The target is phosphoribosylglycinamide formyltransferase.

Target sequence: MKIINLAILFSGNGGNLENIYKKLNSKEFGDIKINFPIAISSKYGAFGITRCSNIGLNCKILDYKENKINYDEKLINILKSYNIDLVILAGFMRILGDSFCSRFKALNIHPSILPLFKGANAIKESYESYMKIAGVSVHYVSNELDSGELIMQDIIYKIDGESLESFEDRIHALEYEIYPKAILKALNCKI

Starting nanobody, numbered sequentially along the chain: QVQLQESGGGLEQAGDSLRLSCAASGLTSSRYELGWFRQAPGKEREFVAYIDFSLGSIYYTNSVKGRFTISRDNAKNTVYLQMNSLKPEDTAVYYCARVRWNDSQNLGYSARYWGQGTQVTVSS

Co-folded model of the target and the binder:
């Protein structure tokens, strides 16, 4: 039984953080067992910190405003101390530089069909577009925004007359379905 | 449009109970996240209770754990806040809100919809 240590990085609500933890933590998938020794918030007061406490996930705060100088190096040092095999971004609002990306593999989920609608407004842009479908993408993190090798994508069909709120809820539901599956795919449960 | 309307506020004595209601209308999905917030005079608005229907999770700020209970009427689009063992420090305007926690703003966030608020006053 090989133990795989995942870290979750977040800056906000932590919905994907809680979903991933509940579906994967301490579970066996083939010959591997997945553990989450640490989650790290880039911000004080992020609700994901409260989610961590509620579900029993160890959480540290490395506030970006207080640690602007050498943020990536401080983050790397924390992750090394927990022997992290893969990093999961769950609403993490900082771009990670070359030094981080050379040391750790990391996944991100983006609420669009990449390469379309990169950036912070992807859900709204998808909603307002003329496309008949929308979706989510999980990819390896690179030092460029919303770039990197795609692991998994999935789609929904847009509904005529649907409110933006309902559309966002369906996108988040799709994220909750796909992100745990994409993580398992990235871990490559090969024998 | 989503509209949220709080009701059930009032004047109570310390140790008493009170039940707040948040009637939600205009929701096009049964999957939603709602929070109760409060603002005491001269203080910032603070998180009280939060229910995440997507994950089946319920959260409380530490000062109300064990005393307040958030719940939903499955037959209605109504969320309740049952407030037991009331204390004078619970005196505030209570707000129901549909909020998003997708950035760094403390708790108070990019709420798409807030109710009008209902006053709760607890005397000693």
């Amino acid at each position: 039984m090989k133990i795989i240590n995942l870290a979750i990085l977040f800056s906000g609500n932590g919905g994907n953080l809680e979903n991933i933890y509940k579906k994967l933590n301490s579970k066996e998938f083939g010959d591997i067992k997945i553990n989450f020794p640490i989650a790290i918030s880039s911000k004080y007061g992020a609700f994901g910190i409260t989610r961590c406490s509620n579900i029993g996930l160890n959480c540290k705060i490395l506030d970006y405003k207080e640690n602007k100088i050498n943020y990536d190096e401080k983050l790397i040092n924390i992750l090394k101390s927990y022997n992290i095999d893969l990093v999961i971004l769950a609403g993490f609002m900082r771009i990670l530089g070359d030094s981080f990306c050379s040391r750790f593999k990391a996944l991100n989920i983006h609420p669009s069909i990449l390469p379309l609608f990169k950036g912070a407004n992807a859900i709204k842009e998808s909603y307002e577009s003329y496309m008949k479908i929308a979706g989510v993408s999980v990819h390896y993190v690179s030092n460029e925004l919303d770039s990197g090798e795609l692991i998994m994508q999935d789609i929904i069909y847009k509904i005529d007359g649907e409110s933006l709120e309902s559309f966002e809820d369906r996108i988040h539901a799709l994220e909750y379905e796909i992100y745990p599956k994409a993580i398992l795919k990235a871990l490559n449960c090969k024998i | 449009q989503v509209q949220l309307q709080e009701s059930g506020g009032g004047l109570e004595q310390a140790g008493d109970s009170l039940r707040l209601s948040c009637a939600a209308s205009g929701l096009t999905s049964s999957r939603y996240e709602l929070g109760w917030f409060r603002q005491a005079p001269g203080k910032e608005r603070e998180f009280v209770a939060y229910i995440d229907f997507s994950l089946g999770s319920i959260y409380y700020t530490n000062s109300v754990k064990g005393r307040f209970t958030i719940s939903r009427d499955n037959a209605k689009n109504t969320v309740y806040l049952q407030m037991n063992s009331l204390k004078p420090e619970d005196t505030a305007v209570y707000y129901c809100a549909r909020v998003r926690w997708n950035d760094s703003q403390n708790l108070g966030y990019s709420a798409r919809y807030w109710g009008q608020g209902t006053q709760v006053t607890v005397s000693s």

All structures and binding outcomes here are computed predictions, not laboratory measurements.

## Round 1

Q: Binder Trp101 rests against target Asn13, binder Glu33 grazes the target, and binder Phe53 makes no lasting contact. Where does Glu33Asp/Phe53Val/Trp101Tyr stand relative to the starting design in predicted binding?

A: Ahead, and it becomes the running best. Tyr101 keeps the contact, and its backbone hydrogen-bonds to target His172. Binder Asp103 and Gln105 gain backbone bonds to target Asn13. CDR3 may seat better, though no single edit can take the credit.

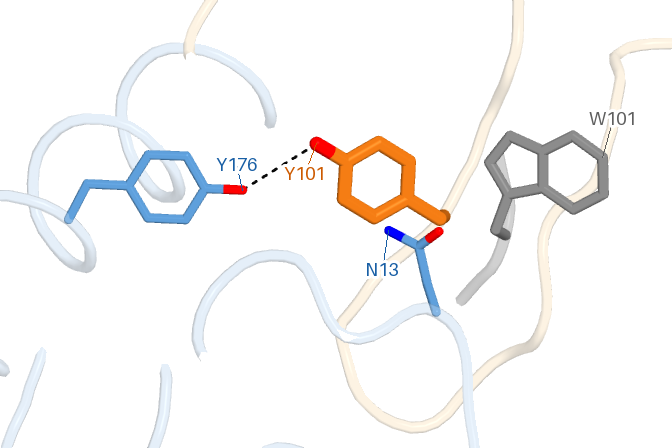
Trp101Tyr overlaid near target Asn13 and Tyr176, with the old side chain gray, the new one orange and target residues blue. In every panel, a dashed line is a polar contact in that particular model; some don't hold up in repeat predictions, and the text doesn't count them.

## Round 2

Q: Binder Tyr59 hydrogen-bonds to target Glu18 and lies against target Phe47, Thr50, Arg51 and Asn54. Binder Asp103 and Gln105 bond to target Asn13, and binder Asn106 to the backbone of target Gly45 and Phe47. True or false: Tyr59Gln/Asp103Leu/Gln105Thr/Asn106Gln and the running best are predicted to bind about equally?

A: False; the variant is predicted to bind far worse. It has no reliable pose, so disrupted hydrogen bonding is only a plausible cause.

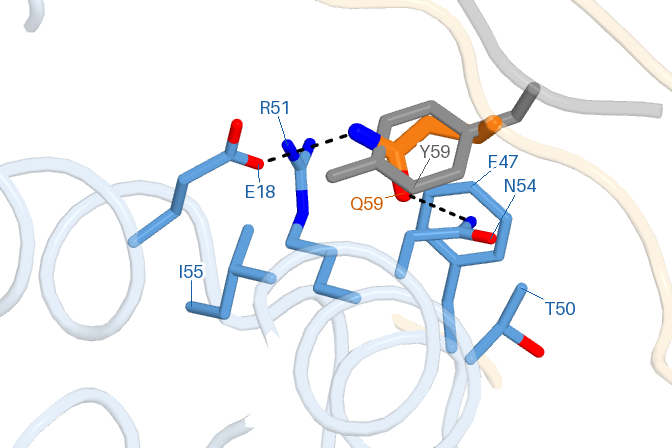
Tyr59Gln near target Glu18, Phe47 and Arg51.

## Round 3

Q: Binder Tyr59 spans target Glu18 and the Phe47 helix, while binder Tyr101 meets target Asn13 and His172, and binder Tyr113 bonds to target Glu165. Briefly: Tyr59Asn/Tyr101Arg/Tyr113Arg and predicted binding?

A: Impairs it. Asn59 reaches only target Phe47 and Asn54, Arg101 leans on target His172, and Arg113 loses contact. Giving up the tyrosines' broad packing probably contributes.

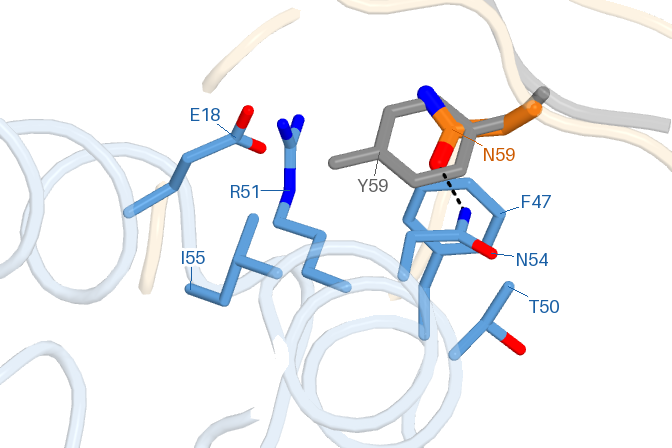
Tyr59Asn near target Glu18, Phe47 and Asn54.

## Round 4

Q: Binder Tyr59, Tyr101, Asp103 and Asn106 have hydrogen-bond partners that include target Glu18, His172, Asn16 and Gly45, respectively. Where does Tyr59Trp/Tyr101Phe/Asp103Met/Asn106Ile stand against the running best?

A: Far behind in predicted binding, with no dependable placement. These greasier side chains probably cannot satisfy such polar partners.

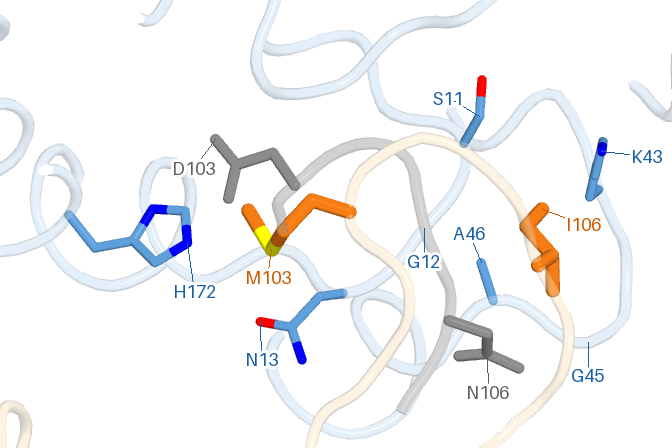
Asp103Met/Asn106Ile near target Asn13, Gly45 and Ala46.

## Round 5

Q: Binder Leu55 nestles among target Gly15, Glu18, Asn19 and Tyr176. Binder Tyr59 bonds to target Glu18, and binder Arg100 pairs with target Glu168. True or false: Leu55Ala/Tyr59Phe/Arg100Lys leaves predicted binding about the same?

A: False; it is predicted to be far worse, and the pose is uncertain. Alanine offers less packing surface, phenylalanine lacks the hydroxyl, and lysine presents its charge differently. Any of these could matter.

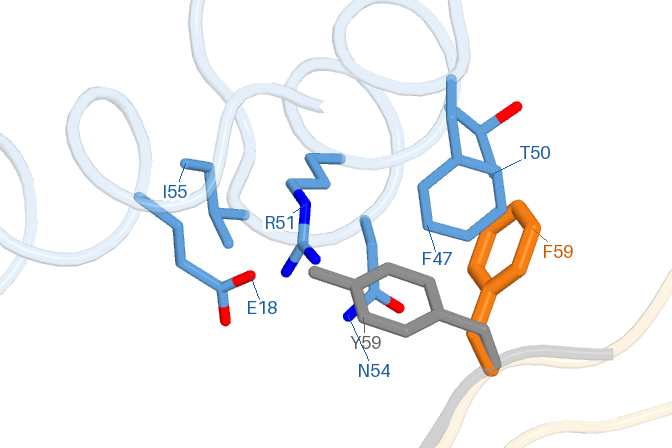
Tyr59Phe laid onto the earlier pose, near target Glu18, Phe47 and Arg51.

## Round 6

Q: Binder Tyr50 contacts target Phe47 and Arg51, and binder Asp52 forms a salt bridge with that arginine. Binder Leu55 and Asn106 sit against target Asn19 and Ala46, respectively. What does Tyr50His/Asp52Glu/Leu55Ile/Asn106Asp do to predicted binding?

A: Impairs it greatly. Glu52 keeps the bridge and Ile55 most of the packing, but His50 disengages and Asp106 loses its hydrogen bonds. Aspartate lacks asparagine's amide donor, which the target backbone may need.

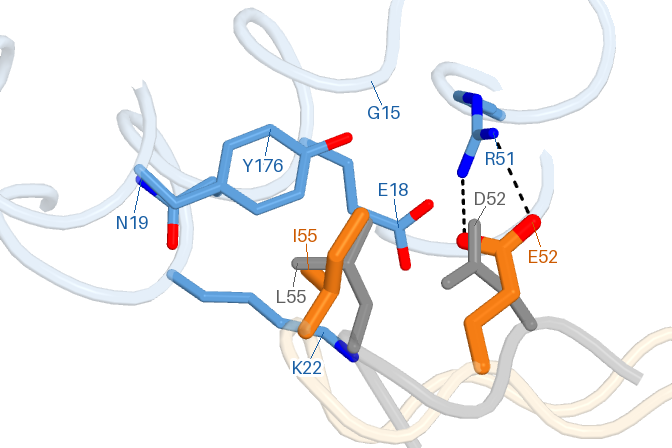
Asp52Glu/Leu55Ile near target Glu18, Lys22, Arg51 and Tyr176.

## Round 7

Q: Binder Asn102 only brushes target Asn13 and His172. Where does Asn102Ser stand relative to the running best?

A: Level in predicted binding, and the edit is not kept. Serine makes the same glancing contacts, suggesting that neither side chain contributes much.

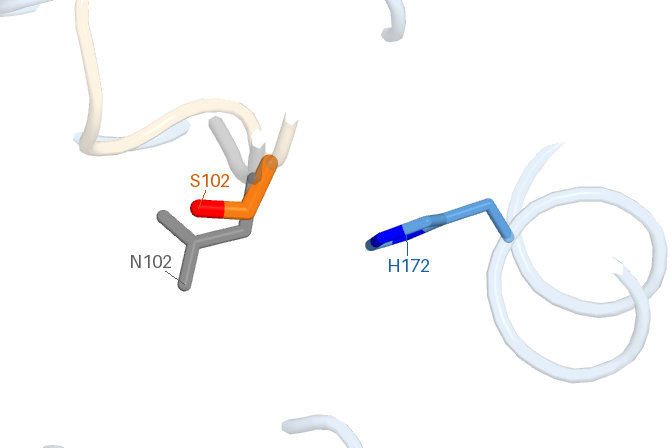
Asn102Ser near target His172.

## Round 8

Q: Binder Asp103 hydrogen-bonds to the backbone of target Asn13, Gly15 and Asn16, and touches target Ala90. True or false: Asp103Trp and the running best are expected to bind about equally?

A: False; the variant is expected to bind far worse. Trp103 merely skims target Asn13, and binder Ser104 and Gln105 lose their contacts too. A small carboxylate suits a loop presenting backbone NH groups, where a bulky indole probably cannot fit.

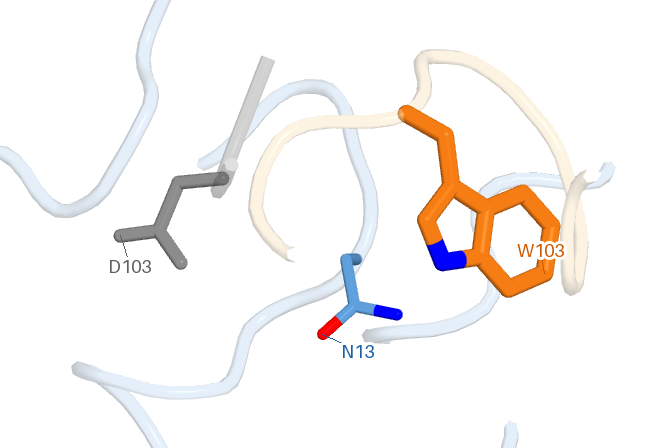
Asp103Trp overlaid near target Asn13.

## Round 9

Q: Binder Leu55 and Ser57 engage target Glu18 and Lys22, while binder Asp103 and Asn106 hold the target's Asn13 and Gly45 loops. Briefly: Leu55Trp/Ser57Arg/Asp103Gly/Asn106Tyr and predicted binding?

A: Impairs it severely. No trustworthy pose emerges, so crowding by the larger side chains and loss of the carboxylate remain guesses.

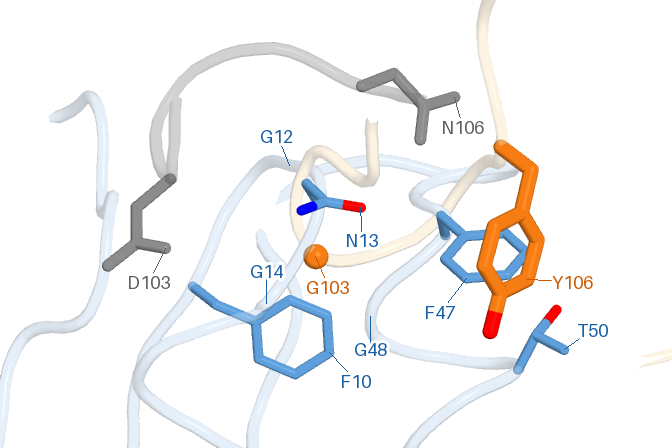
Asp103Gly/Asn106Tyr laid onto the earlier pose, near target Asn13, Gly14 and Phe47.

## Round 10

Q: Binder Ser104 touches target Met93, while binder Leu34, Val99 and Gly108 have no stable target contact. Where does Leu34Met/Val99Ile/Ser104Ala/Gly108Glu stand against the running best?

A: Ahead in predicted binding, and all four edits carry forward. Ala104 fits against target Gly91 and Met93, and the other edited residues stay off the target. Binder Thr28, Ser29 and Asp103 gain hydrogen bonds to target Ser163, Asp169 and Gly14, respectively. A methyl group plausibly suits the nonpolar methionine, but its effect is not isolated.

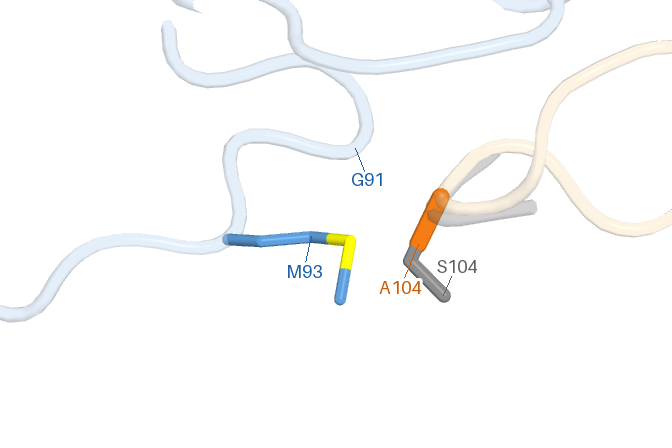
Ser104Ala near target Gly91 and Met93.

## Round 11

Q: Binder Tyr101 now bonds to target Asn16 and Glu175 and lies against target His172 and Tyr176. Binder Ala104 and Leu107 meet target Met93 and Phe47, respectively. True or false: Tyr101Gln/Ala104Val/Leu107Ala roughly matches the running best in modelled binding?

A: False; modelled binding is far worse, and the pose shifts. Gln101 contacts target Asn13 and His172, Val104 hardly reaches target Met93, and Ala107 loses contact. Binder Gln105 and Asn106 also lose bonds, suggesting that CDR3 is unseated.

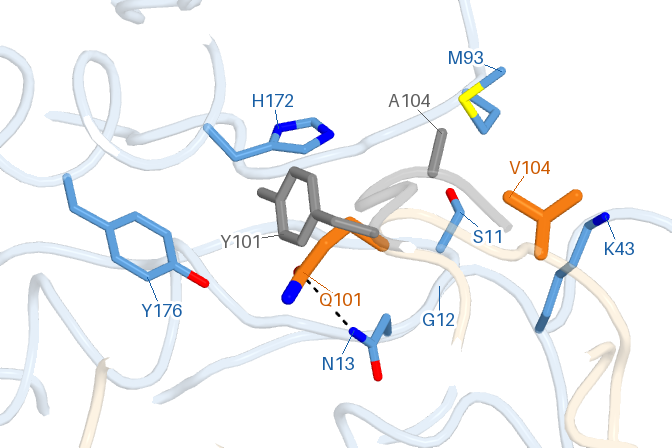
Tyr101Gln/Ala104Val near target Asn13, Met93 and His172.

## Round 12

Q: Binder Tyr50 and Asn106 both engage target Phe47, binder Leu55 lies along the target's Glu18 helix, and binder Asn102 grazes target Asn13. What does Tyr50Pro/Leu55Met/Asn102Tyr/Asn106Arg do to predicted binding?

A: Impairs it greatly, leaving no credible pose to inspect. Proline may distort its strand, and arginine may be too long to replace the asparagine.

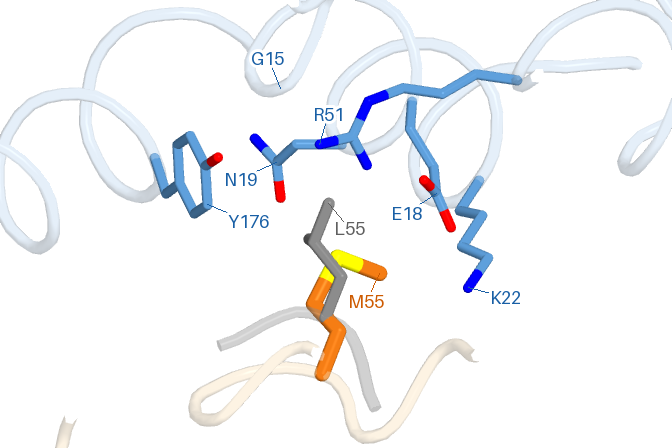
Leu55Met laid onto the earlier pose, near target Glu18, Asn19 and Tyr176.

## Round 13

Q: Binder Tyr109 makes no persistent contact with the target. Where does Tyr109Glu stand relative to the running best?

A: Ahead in predicted binding, and it becomes the running best. Glu109 also stays off the target. Binder Tyr101 trades its bond to target Glu175 for contacts with target Gly15 and the Asn16 backbone. The effect may be indirect; the contacts do not clearly explain it.

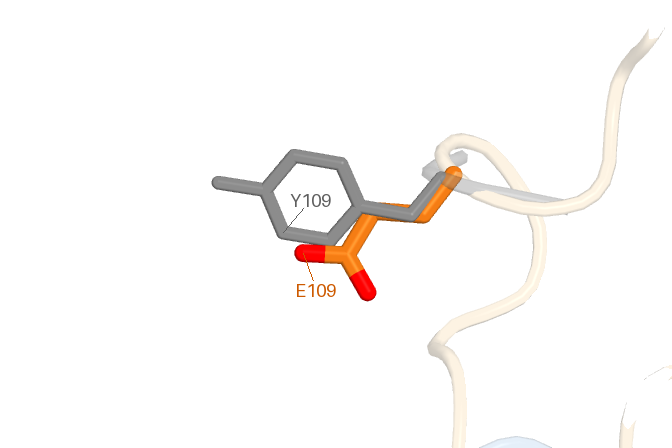
Tyr109Glu, with no target residue close enough to draw.

## Round 14

Q: Binder Ser29 contacts target Glu165 and Asp169, binder Gln105 bonds through its backbone to target Asn13, and binder Arg112 brushes target Glu168. True or false: Ser29Val/Gln105Leu/Arg112Asp and the running best are predicted to bind about equally?

A: True, and the edits are not kept. Leu105 preserves the backbone bond, binder Thr28 and Val29 lose their contacts, and Asp112 sits near the like-charged target Glu165. New hydrogen bonds from binder Arg100 and Tyr101 may compensate.

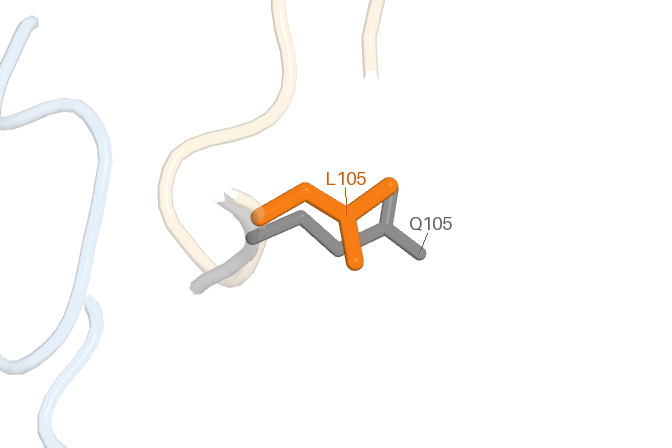
Gln105Leu, with no target residue near enough to show.

## Round 15

Q: Binder Leu107 rests against target Phe47. Briefly: Leu107Arg and predicted binding?

A: Impairs it severely. Arg107 leaves the ring and only grazes target Met93, while binder Asn106 loses target Gly45 and Ala46. Leucine's nonpolar contact probably anchors this stretch of CDR3 in a way that a long, charged side chain cannot.

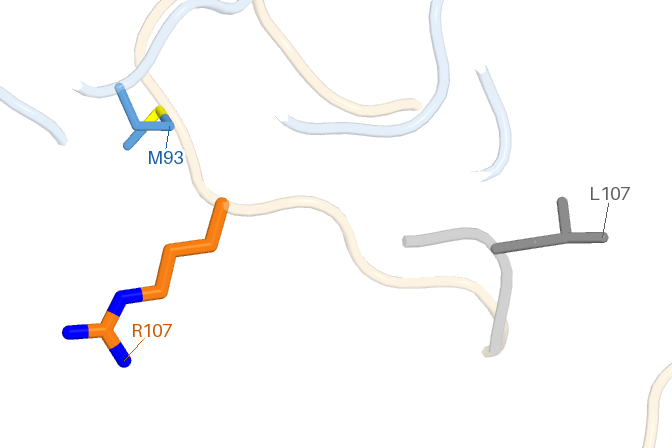
Leu107Arg overlaid near target Met93.

## Round 16

Q: Binder Ser29 bonds to target Asp169, binder Ala104 touches target Met93, and binder Gln105 bonds to target Asn13. Where does Ser29Val/Ala104Gly/Gln105Leu stand against the running best?

A: Level in predicted binding, so nothing carries forward. Binder Thr28 and Val29 again let go, Gly104 makes only faint contacts, and Leu105 keeps the backbone bond. Renewed contact between binder Tyr113 and target Glu165 may offset the losses.

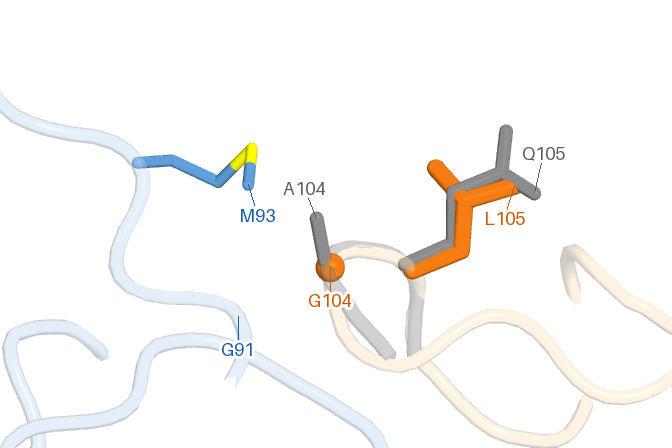
Ala104Gly/Gln105Leu with target Gly91 and Met93.

## Round 17

Q: Binder Gln105 pairs backbone to backbone with target Asn13. True or false: Gln105Leu alone leaves predicted binding about the same?

A: True, and the running best stays. Leu105 makes the same bond, which probably explains why swapping the side chain matters so little.

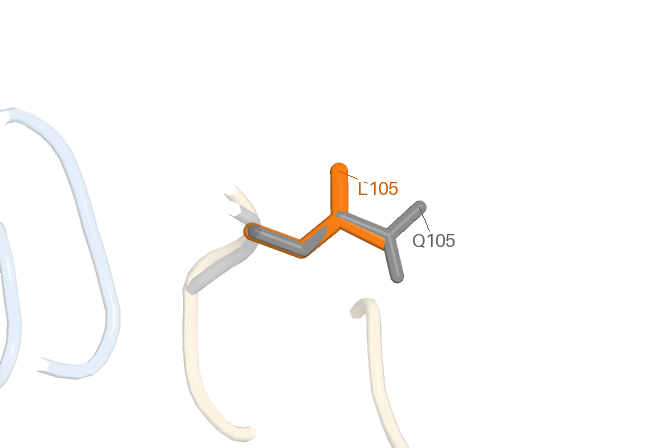
Gln105Leu, with no target residue close enough to draw.

## The best design

The overall best comes from round 13 and is predicted to bind far better than the start, with a confidently modelled interface. It carries Glu33Asp/Leu34Met/Phe53Val/Val99Ile/Trp101Tyr/Ser104Ala/Gly108Glu/Tyr109Glu.

Final sequence: QVQLQESGGGLEQAGDSLRLSCAASGLTSSRYDMGWFRQAPGKEREFVAYIDVSLGSIYYTNSVKGRFTISRDNAKNTVYLQMNSLKPEDTAVYYCARIRYNDAQNLEESARYWGQGTQVTVSS

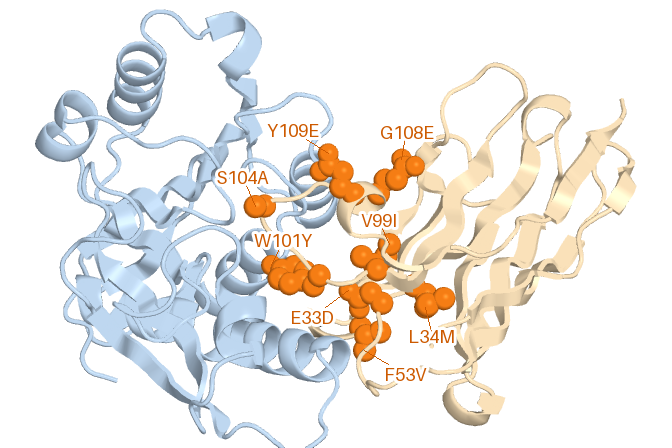
The whole final complex, with the target pale blue, the binder pale orange and side chains that differ from the start as orange spheres.

## What this target wants

The predictions most clearly favor a small, acidic aspartate at binder position 103, facing the target backbone from Asn13 to Asn16, and a nonpolar leucine at 107 against target Phe47. Single edits support both. Combined edits suggest tyrosine at binder position 101, a small residue at 104 and asparagine at 106.

In and around CDR2, also on combined evidence, the predictions favor binder Tyr50 and Tyr59 against target Phe47, and binder Leu55 and Ser57 along the target's Glu18 helix. The modelled interface also has salt bridges from binder Asp52 to target Arg51, and from binder Arg98 and Arg100 to the acidic patch of target Glu165, Glu168 and Asp169, though none is tested alone.

The binder tolerates serine at 102 and leucine at 105, and glutamate is favored over tyrosine at 109 despite making no steady contact. The predictions argue against tryptophan's bulk at 103, arginine's charge at 107, and replacing several of the central contact residues at once.